# Fitting a minibinder to a phage tail assembly chaperone

The starting design is a 64-residue minibinder that rests its second and third helices against a phage tail assembly chaperone from Methylobacterium. All structures and effects on binding here are computed, not measured.

Target: MATEKKIGSVVYRCDKLPAEDGLKLYLRMNTVFAGDAMMIGTIASDDPVAHARTAFLQGSMGQTLDADAVASLIKEAVGLCRVGSDPAILGVKPQTMEEAIDVAWYALGVQFRDFIVAGLAKA

Starting design: QSLEEIFRRVEEYLRRFPDAPYADFLRKLLENAKEAVETIKSPSVDAFVKEVLEQFLAKAEAAQ

This is the structural model for those sequences.
Amino acid sequence: MATEKKIGSVVYRCDKLPAEDGLKLYLRMNTVFAGDAMMIGTIASDDPVAHARTAFLQGSMGQTLDADAVASLIKEAVGLCRVGSDPAILGVKPQTMEEAIDVAWYALGVQFRDFIVAGLAKA
Amino acid sequence: QSLEEIFRRVEEYLRRFPDAPYADFLRKLLENAKEAVETIKSPSVDAFVKEVLEQFLAKAEAAQ
């Protein structure tokens, strides 16, 4: 399982949450992203970061998203990561909106890619 | 493979195997993909849509 990712000039590391915390975050993510198939598909893809910005853009243009809820989710997903021994912090590392989306997609992929892929195969 | 070709492959797969693994997700993904391509009209969206559809079609075919 990939646990490190270079985004811009920074290497991020993300570990999986405990099961209960992961379940809560998954449900909130699905609600916040309104179950958008392209956003979920990219999070569950082989490399969530590769198209993270485009996935976010298309999702935000195709539907009404709650701005505060989206910002909170991205901030929380970023906060699941570390940079070396330090926590990742939105506004510091990553500094930009674009890199924050990339880091969030990386983190959510670490948490949920296997879960989503397995679930979609049974549906 | 062109974006139009991947759309045709997904559509044909769903016609032939409507209850296969990933079928419900592929339907939603195809619908969202076509909307995104028509609305945004960008090479970046085309590449994104193509890659995501190819990945999930490949997963669906492998699960057959």

In a binder loop, Pro21 and Tyr22 cover target Leu120 and Ala121. On helix 2, binder Phe25, Leu29 and Asn32 lie across a patch that includes target Ala37, Met38 and Gly41. On helix 3, binder Phe48 nestles between two target helices, Phe56 covers target Gly41 and Ala44, and Gln55 and Lys59 reach target Asp46.

Each round applies one or two swaps to the baseline, the best design so far. Residues belong to the binder unless marked as the target's.

## The two helices and the loop before them

Problem: In round 1, does Gln55 to Val strengthen binding to the target?

Solution: No, predicted binding gets weaker. Gln55 hydrogen-bonds to the backbone of target Asp46, which valine's short, nonpolar side chain cannot do. That loss may be the cause, though the variant has no reliable bound structure to inspect.

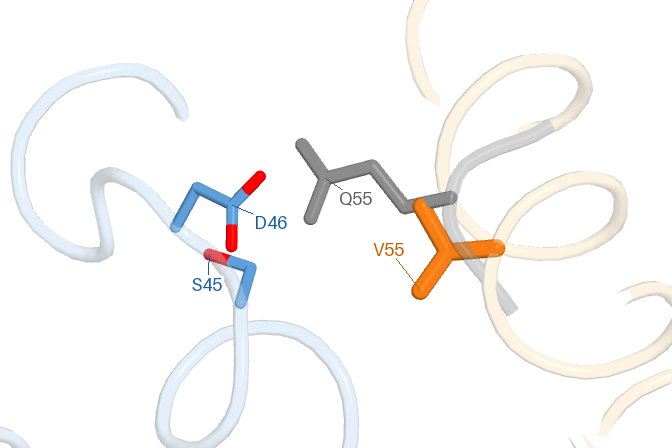
Gln55 to Val beside target Ser45 and Asp46, with the old side chain gray, the new one orange and target residues blue. These views use one predicted model apiece and draw its polar contacts as dashes; the text goes by what most predictions agree on, which may be fewer bonds.

Problem: How does Leu29 to Trp rate in round 2?

Solution: Very harmful, the prediction says. Leu29 sits against target Ala37 and Met38, and with tryptophan the binder finds no convincing fit. The large ring probably needs more room than this spot offers.

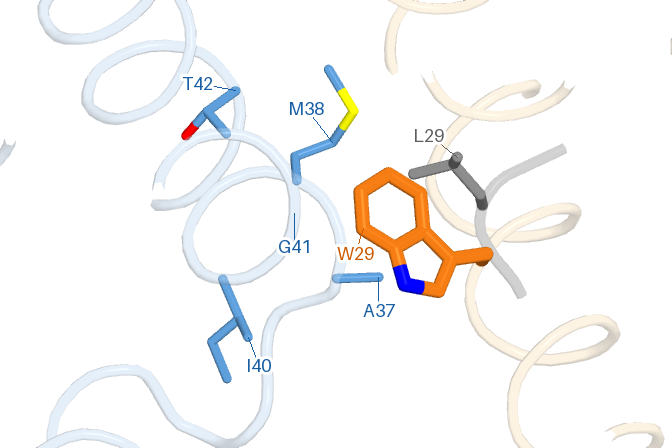
Leu29 to Trp with target Ala37, Met38, Ile40, Gly41 and Thr42.

Problem: Is binding preserved, improved or reduced after Val52 to Pro and Gln55 to Arg in round 3?

Solution: Greatly reduced, as modelled. Val52 only grazes target Met38 and Thr42, while Gln55 bonds to target Asp46. The variant's placement is uncertain. Proline may disrupt helix 3 and arginine may forfeit the bond, but their effects cannot be separated here.

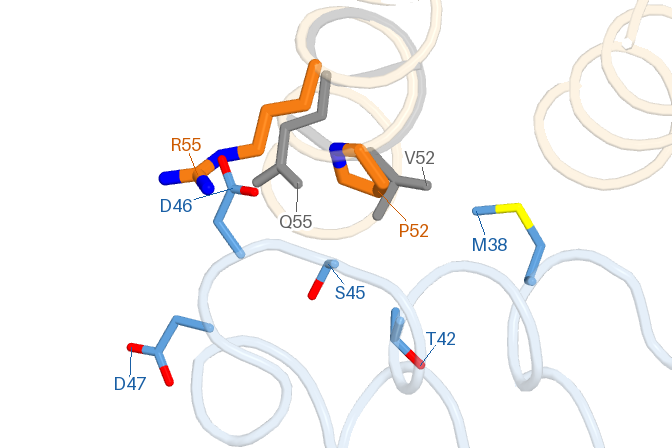
Val52 to Pro and Gln55 to Arg, laid onto the baseline pose, with target Met38, Thr42 and Asp46.

Problem: Is binding diminished by Phe25 to Tyr and Glu51 to Lys in round 4?

Solution: Yes, predicted binding falls sharply. Phe25 touches target Ala37, Gly41 and Leu120, and Glu51 hydrogen-bonds to target His51. No dependable complex emerges afterward, perhaps because of a hydroxyl in a nonpolar patch, the reversed charge, or both.

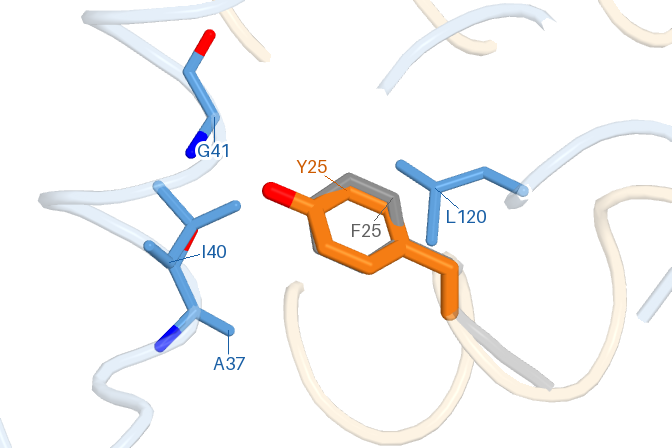
Phe25 to Tyr, laid onto the baseline pose, with target Ala37, Ile40, Gly41 and Leu120.

Problem: What do Gln1 to Glu and Tyr22 to Glu mean for binding in round 5?

Solution: Much weaker predicted binding. Gln1 has no lasting contact, whereas Tyr22 leans on target Leu120 and Ala121 and shares a backbone hydrogen bond with the former. Replacing that ring with a charge is the likelier cause, although the variant cannot be placed reliably.

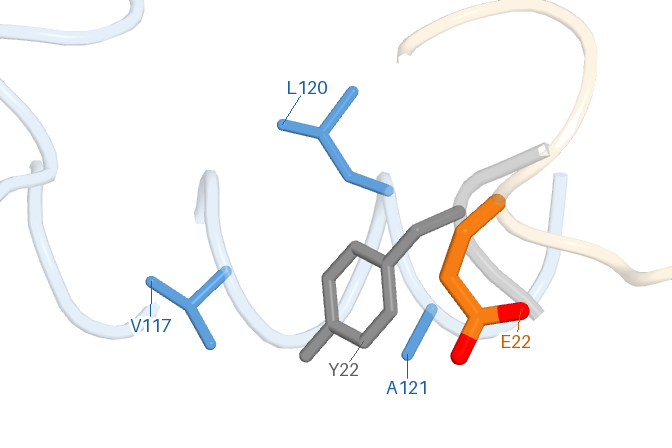
Tyr22 to Glu, laid onto the baseline pose, with target Val117, Leu120 and Ala121.

Problem: In round 6, does Pro21 to Trp strengthen binding?

Solution: No, computed binding weakens. Pro21 rests on target Ala121, and where tryptophan would sit is unresolved. Proline's compact, rigid ring may help shape the loop.

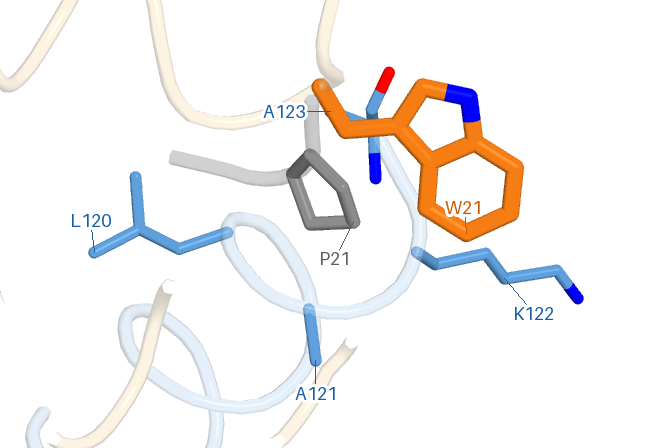
Pro21 to Trp with target Leu120, Ala121, Lys122 and Ala123.

Problem: How does Asn32 to His rate in round 7?

Solution: Most likely neutral, by the prediction. Histidine exchanges asparagine's contact with target Met38 for contacts with target Asp36 and Ala37. The trade appears even, and the swap is not kept.

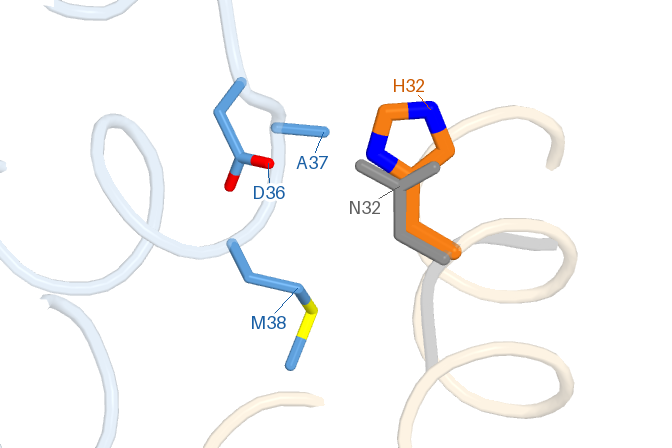
Asn32 to His with target Asp36, Ala37 and Met38.

Problem: Is binding preserved, improved or reduced after Phe56 to Thr in round 8?

Solution: Greatly reduced, as computed. Phe56 covers target Gly41 and Ala44, small residues that leave room for a broad ring. Threonine probably cannot fill that space, and no clear binding arrangement remains. The starting design is still the baseline.

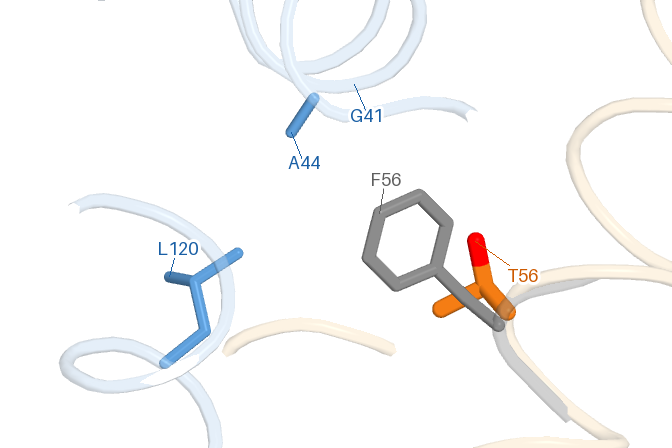
Phe56 to Thr, laid onto the baseline pose, with target Gly41, Ala44 and Leu120.

Problem: Is binding diminished by Tyr22 to Phe and Asn32 to Gln in round 9?

Solution: No, it is predicted to be enhanced, and both swaps enter the baseline. Phe22 loses the backbone hydrogen bond but touches target Val117 as well as Leu120 and Ala121. The longer Gln32 stays against target Met38 and adds hydrogen bonds to target Asp36 and the backbone of target Ala37. Either swap could supply the gain.

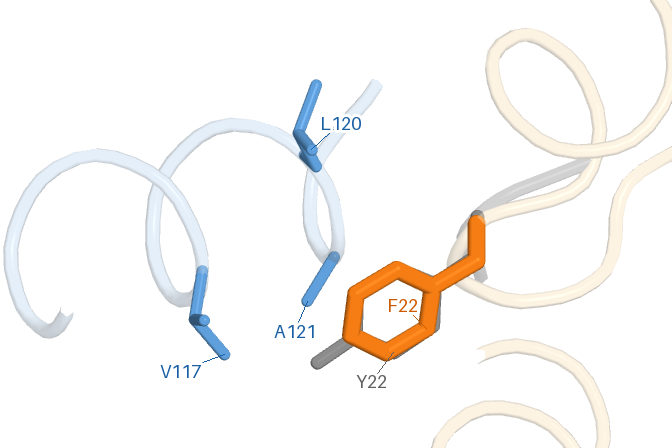
Tyr22 to Phe with target Val117, Leu120 and Ala121.

## Along helix 3

Problem: What does Phe48 to Tyr mean for binding in round 10?

Solution: Reduced binding is predicted. In this baseline, Phe48 touches target Met38, His51, Thr54 and Ala55. Tyrosine adds target Thr42 and Gln58, and binder Ala36 also meets target Gln58. These extra contacts do not explain the decline, though burying a hydroxyl may carry a cost.

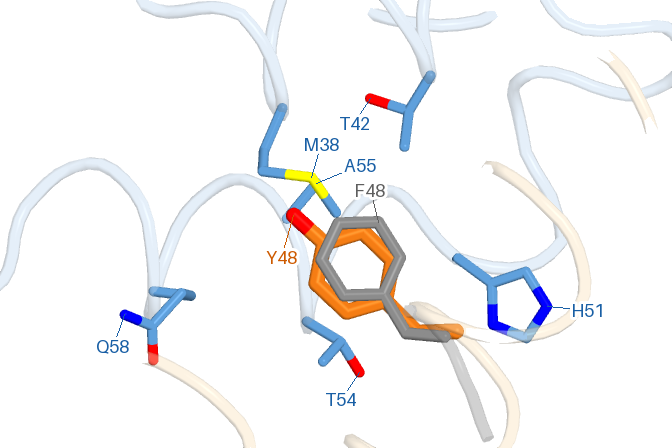
Phe48 to Tyr with target Met38, Thr42, His51, Thr54, Ala55 and Gln58.

Problem: In round 11, does Glu51 to Leu strengthen binding?

Solution: No, modelled binding gets weaker. Leucine still touches target His51 but loses glutamate's hydrogen bond to it, suggesting that the polar interaction matters beyond simple contact.

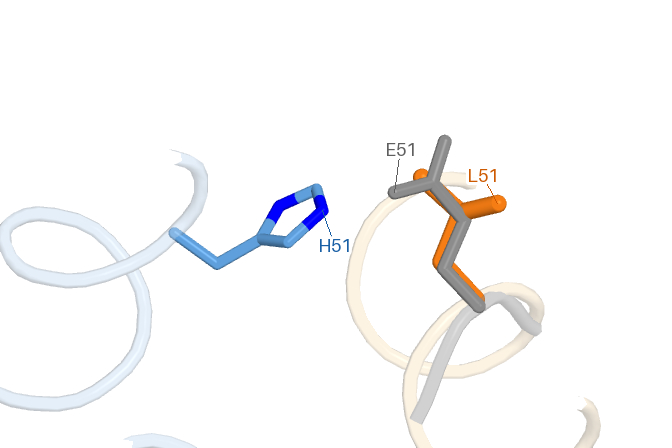
Glu51 to Leu with target His51.

Problem: How does Phe56 to Trp rate in round 12?

Solution: Beneficial, by the prediction, so it joins the baseline. Tryptophan still covers target Gly41 and Ala44, extends to target Leu120 and hydrogen-bonds to the target's Gly41 backbone. Nearby, Gln55 gains contact with target Ser45. A wider ring carrying an NH donor seems well suited here.

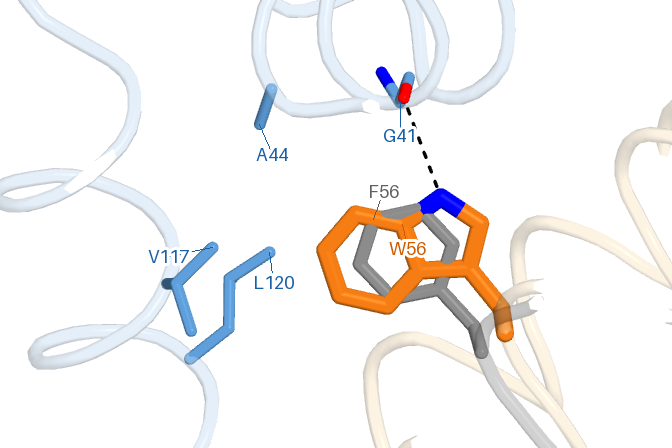
Phe56 to Trp with target Gly41, Ala44, Val117 and Leu120.

Problem: Is binding preserved, improved or reduced after Trp56 to Val and Lys59 to His in round 13?

Solution: A steep reduction is predicted. The swaps remove both the hydrogen-bonding ring and the lysine that forms a salt bridge with target Asp46, leaving no trustworthy fit. Round 8 suggests that shrinking position 56 accounts for at least part of this.

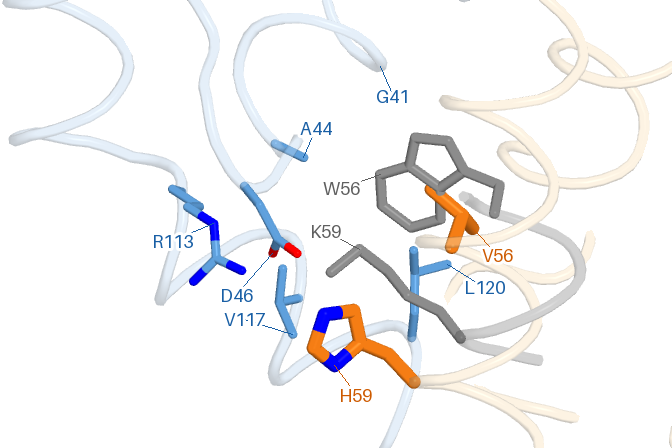
Trp56 to Val and Lys59 to His with target Gly41, Ala44, Asp46, Arg113 and Leu120.

## Helix 2 around target Met38

Problem: Is binding diminished by Ala33 to Leu in round 14?

Solution: Yes, computed binding is diminished. Alanine only brushes target Met38, while leucine presses against it. The added contact does not account for the result; crowding is one possibility.

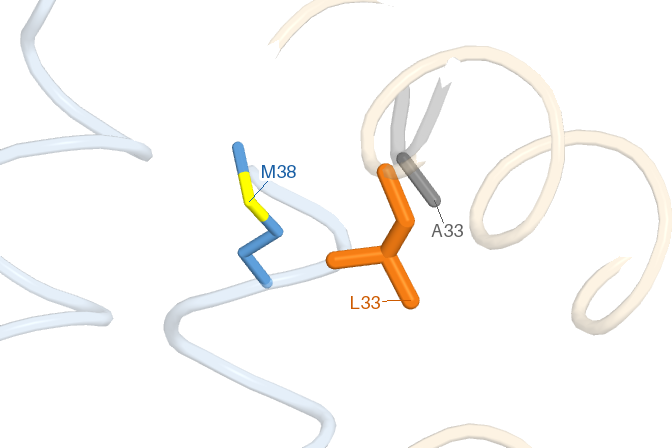
Ala33 to Leu with target Met38.

Problem: What does Ala36 to Asn mean for binding in round 15?

Solution: Enhanced predicted binding, and the swap is kept. Alanine scarcely reaches target Met38 and Gln58, whereas asparagine hydrogen-bonds to the latter. Gln32 loses some packing on target Ala37 but gains hydrogen bonds to target Gln58 and the backbone of target Met38, and Val52 settles against that methionine. This wider polar network plausibly explains the gain.

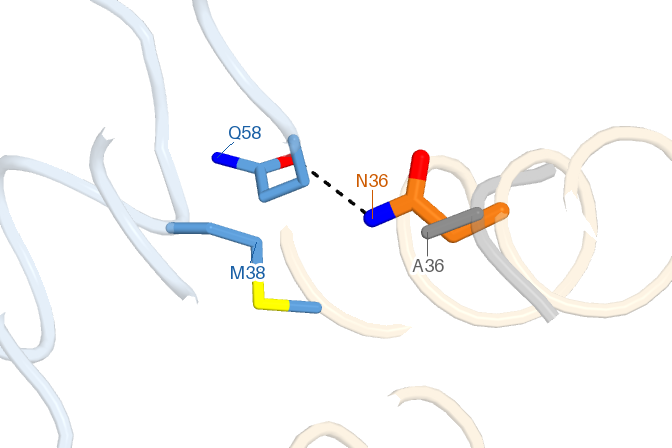
Ala36 to Asn with target Met38 and Gln58.

Problem: In round 16, do Pro21 to Leu and Gln32 to Val strengthen binding?

Solution: No, predicted binding gets far weaker. Leu21 reaches target Lys122 as well as Ala121, and Asn36 gains packing on target Gln58. Val32 still touches target Met38 but loses all of glutamine's hydrogen bonds. That loss is the likelier cause, though the loop swap may contribute.

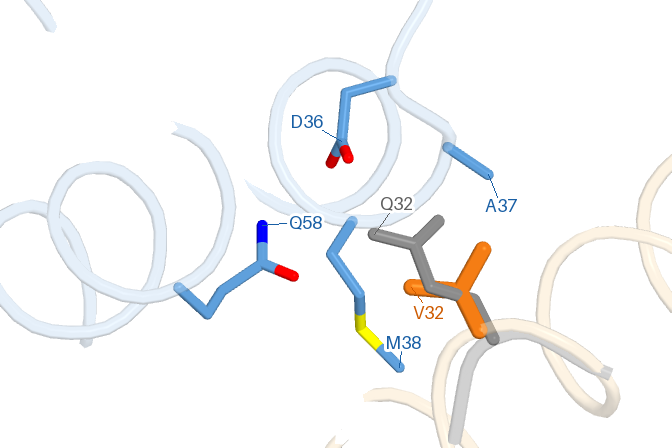
Gln32 to Val with target Asp36, Ala37, Met38 and Gln58.

## The target loop at Ser45 and Asp46

Problem: How does Gln55 to Glu rate in round 17?

Solution: Beneficial, as modelled, and the baseline takes it on. Glutamate keeps the contact with target Ser45 and the hydrogen bond to the backbone of target Asp46, while Phe48 gains contact with target Gln58. A carboxylate may accept that bond well enough to outweigh the aspartate's nearby negative charge.

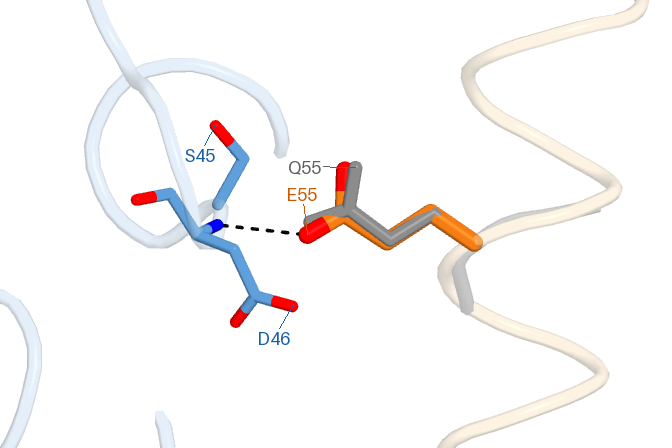
Gln55 to Glu with target Ser45 and Asp46.

Problem: Is binding preserved, improved or reduced after Glu55 to Arg in round 18?

Solution: Reduced, in the prediction, so Glu55 stays. Despite its complementary charge, arginine keeps no stable hold on target Ser45 or Asp46. Lys59 also loses its salt bridge, and Val49 its contact with target Met38. Accepting a backbone hydrogen bond seems to matter more here than pairing charges.

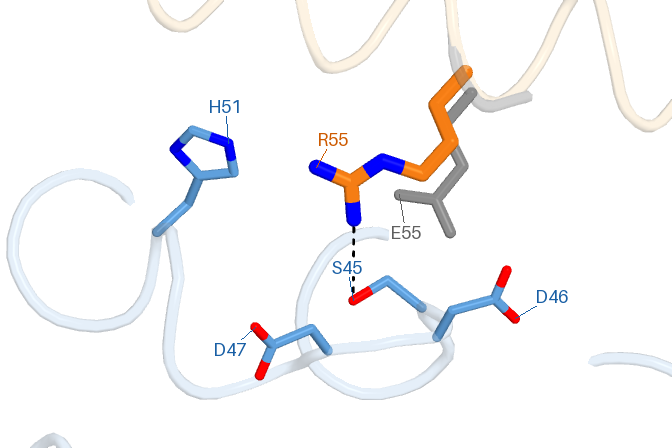
Glu55 to Arg with target Ser45, Asp46, Asp47 and His51.

## The whole interface

The best design carries Tyr22 to Phe, Asn32 to Gln, Ala36 to Asn, Gln55 to Glu and Phe56 to Trp. It is predicted to bind far better than the start, with a confidently modelled interface.

Final design: QSLEEIFRRVEEYLRRFPDAPFADFLRKLLEQAKENVETIKSPSVDAFVKEVLEEWLAKAEAAQ

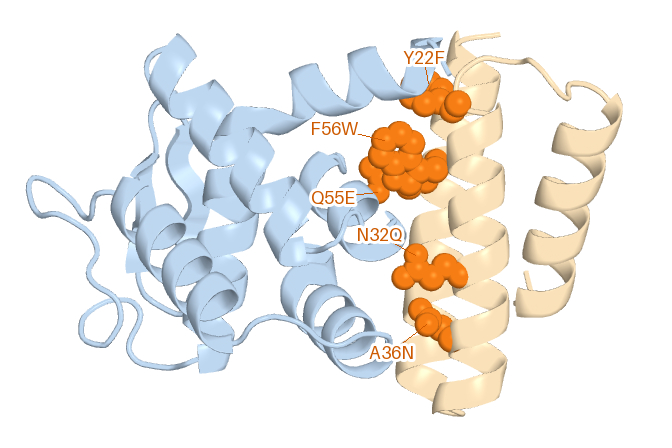
The final complex, with the target pale blue, the binder pale orange and side chains that differ from the start as orange spheres.

The predictions favor a nonpolar core: Phe25, Leu29 and Phe48 around target Ala37 and Met38, Phe22 beside target Leu120, and a large aromatic at 56, preferably tryptophan, over target Gly41 and Ala44. Around that core they favor polar partners: amides at 32 and 36 for target Asp36, Gln58 and nearby backbone, Glu51 for target His51, and Glu55 for the backbone of target Asp46. Lys59 pairs with that aspartate, though it is never tested alone.

They disfavor extra bulk at 21, 29 and 33, a hydroxyl on the ring at 48, leucine at 51, valine or arginine at 55, and a small side chain at 56. On the weaker evidence of paired swaps, they also argue against a charge at 22, valine at 32 and proline within helix 3.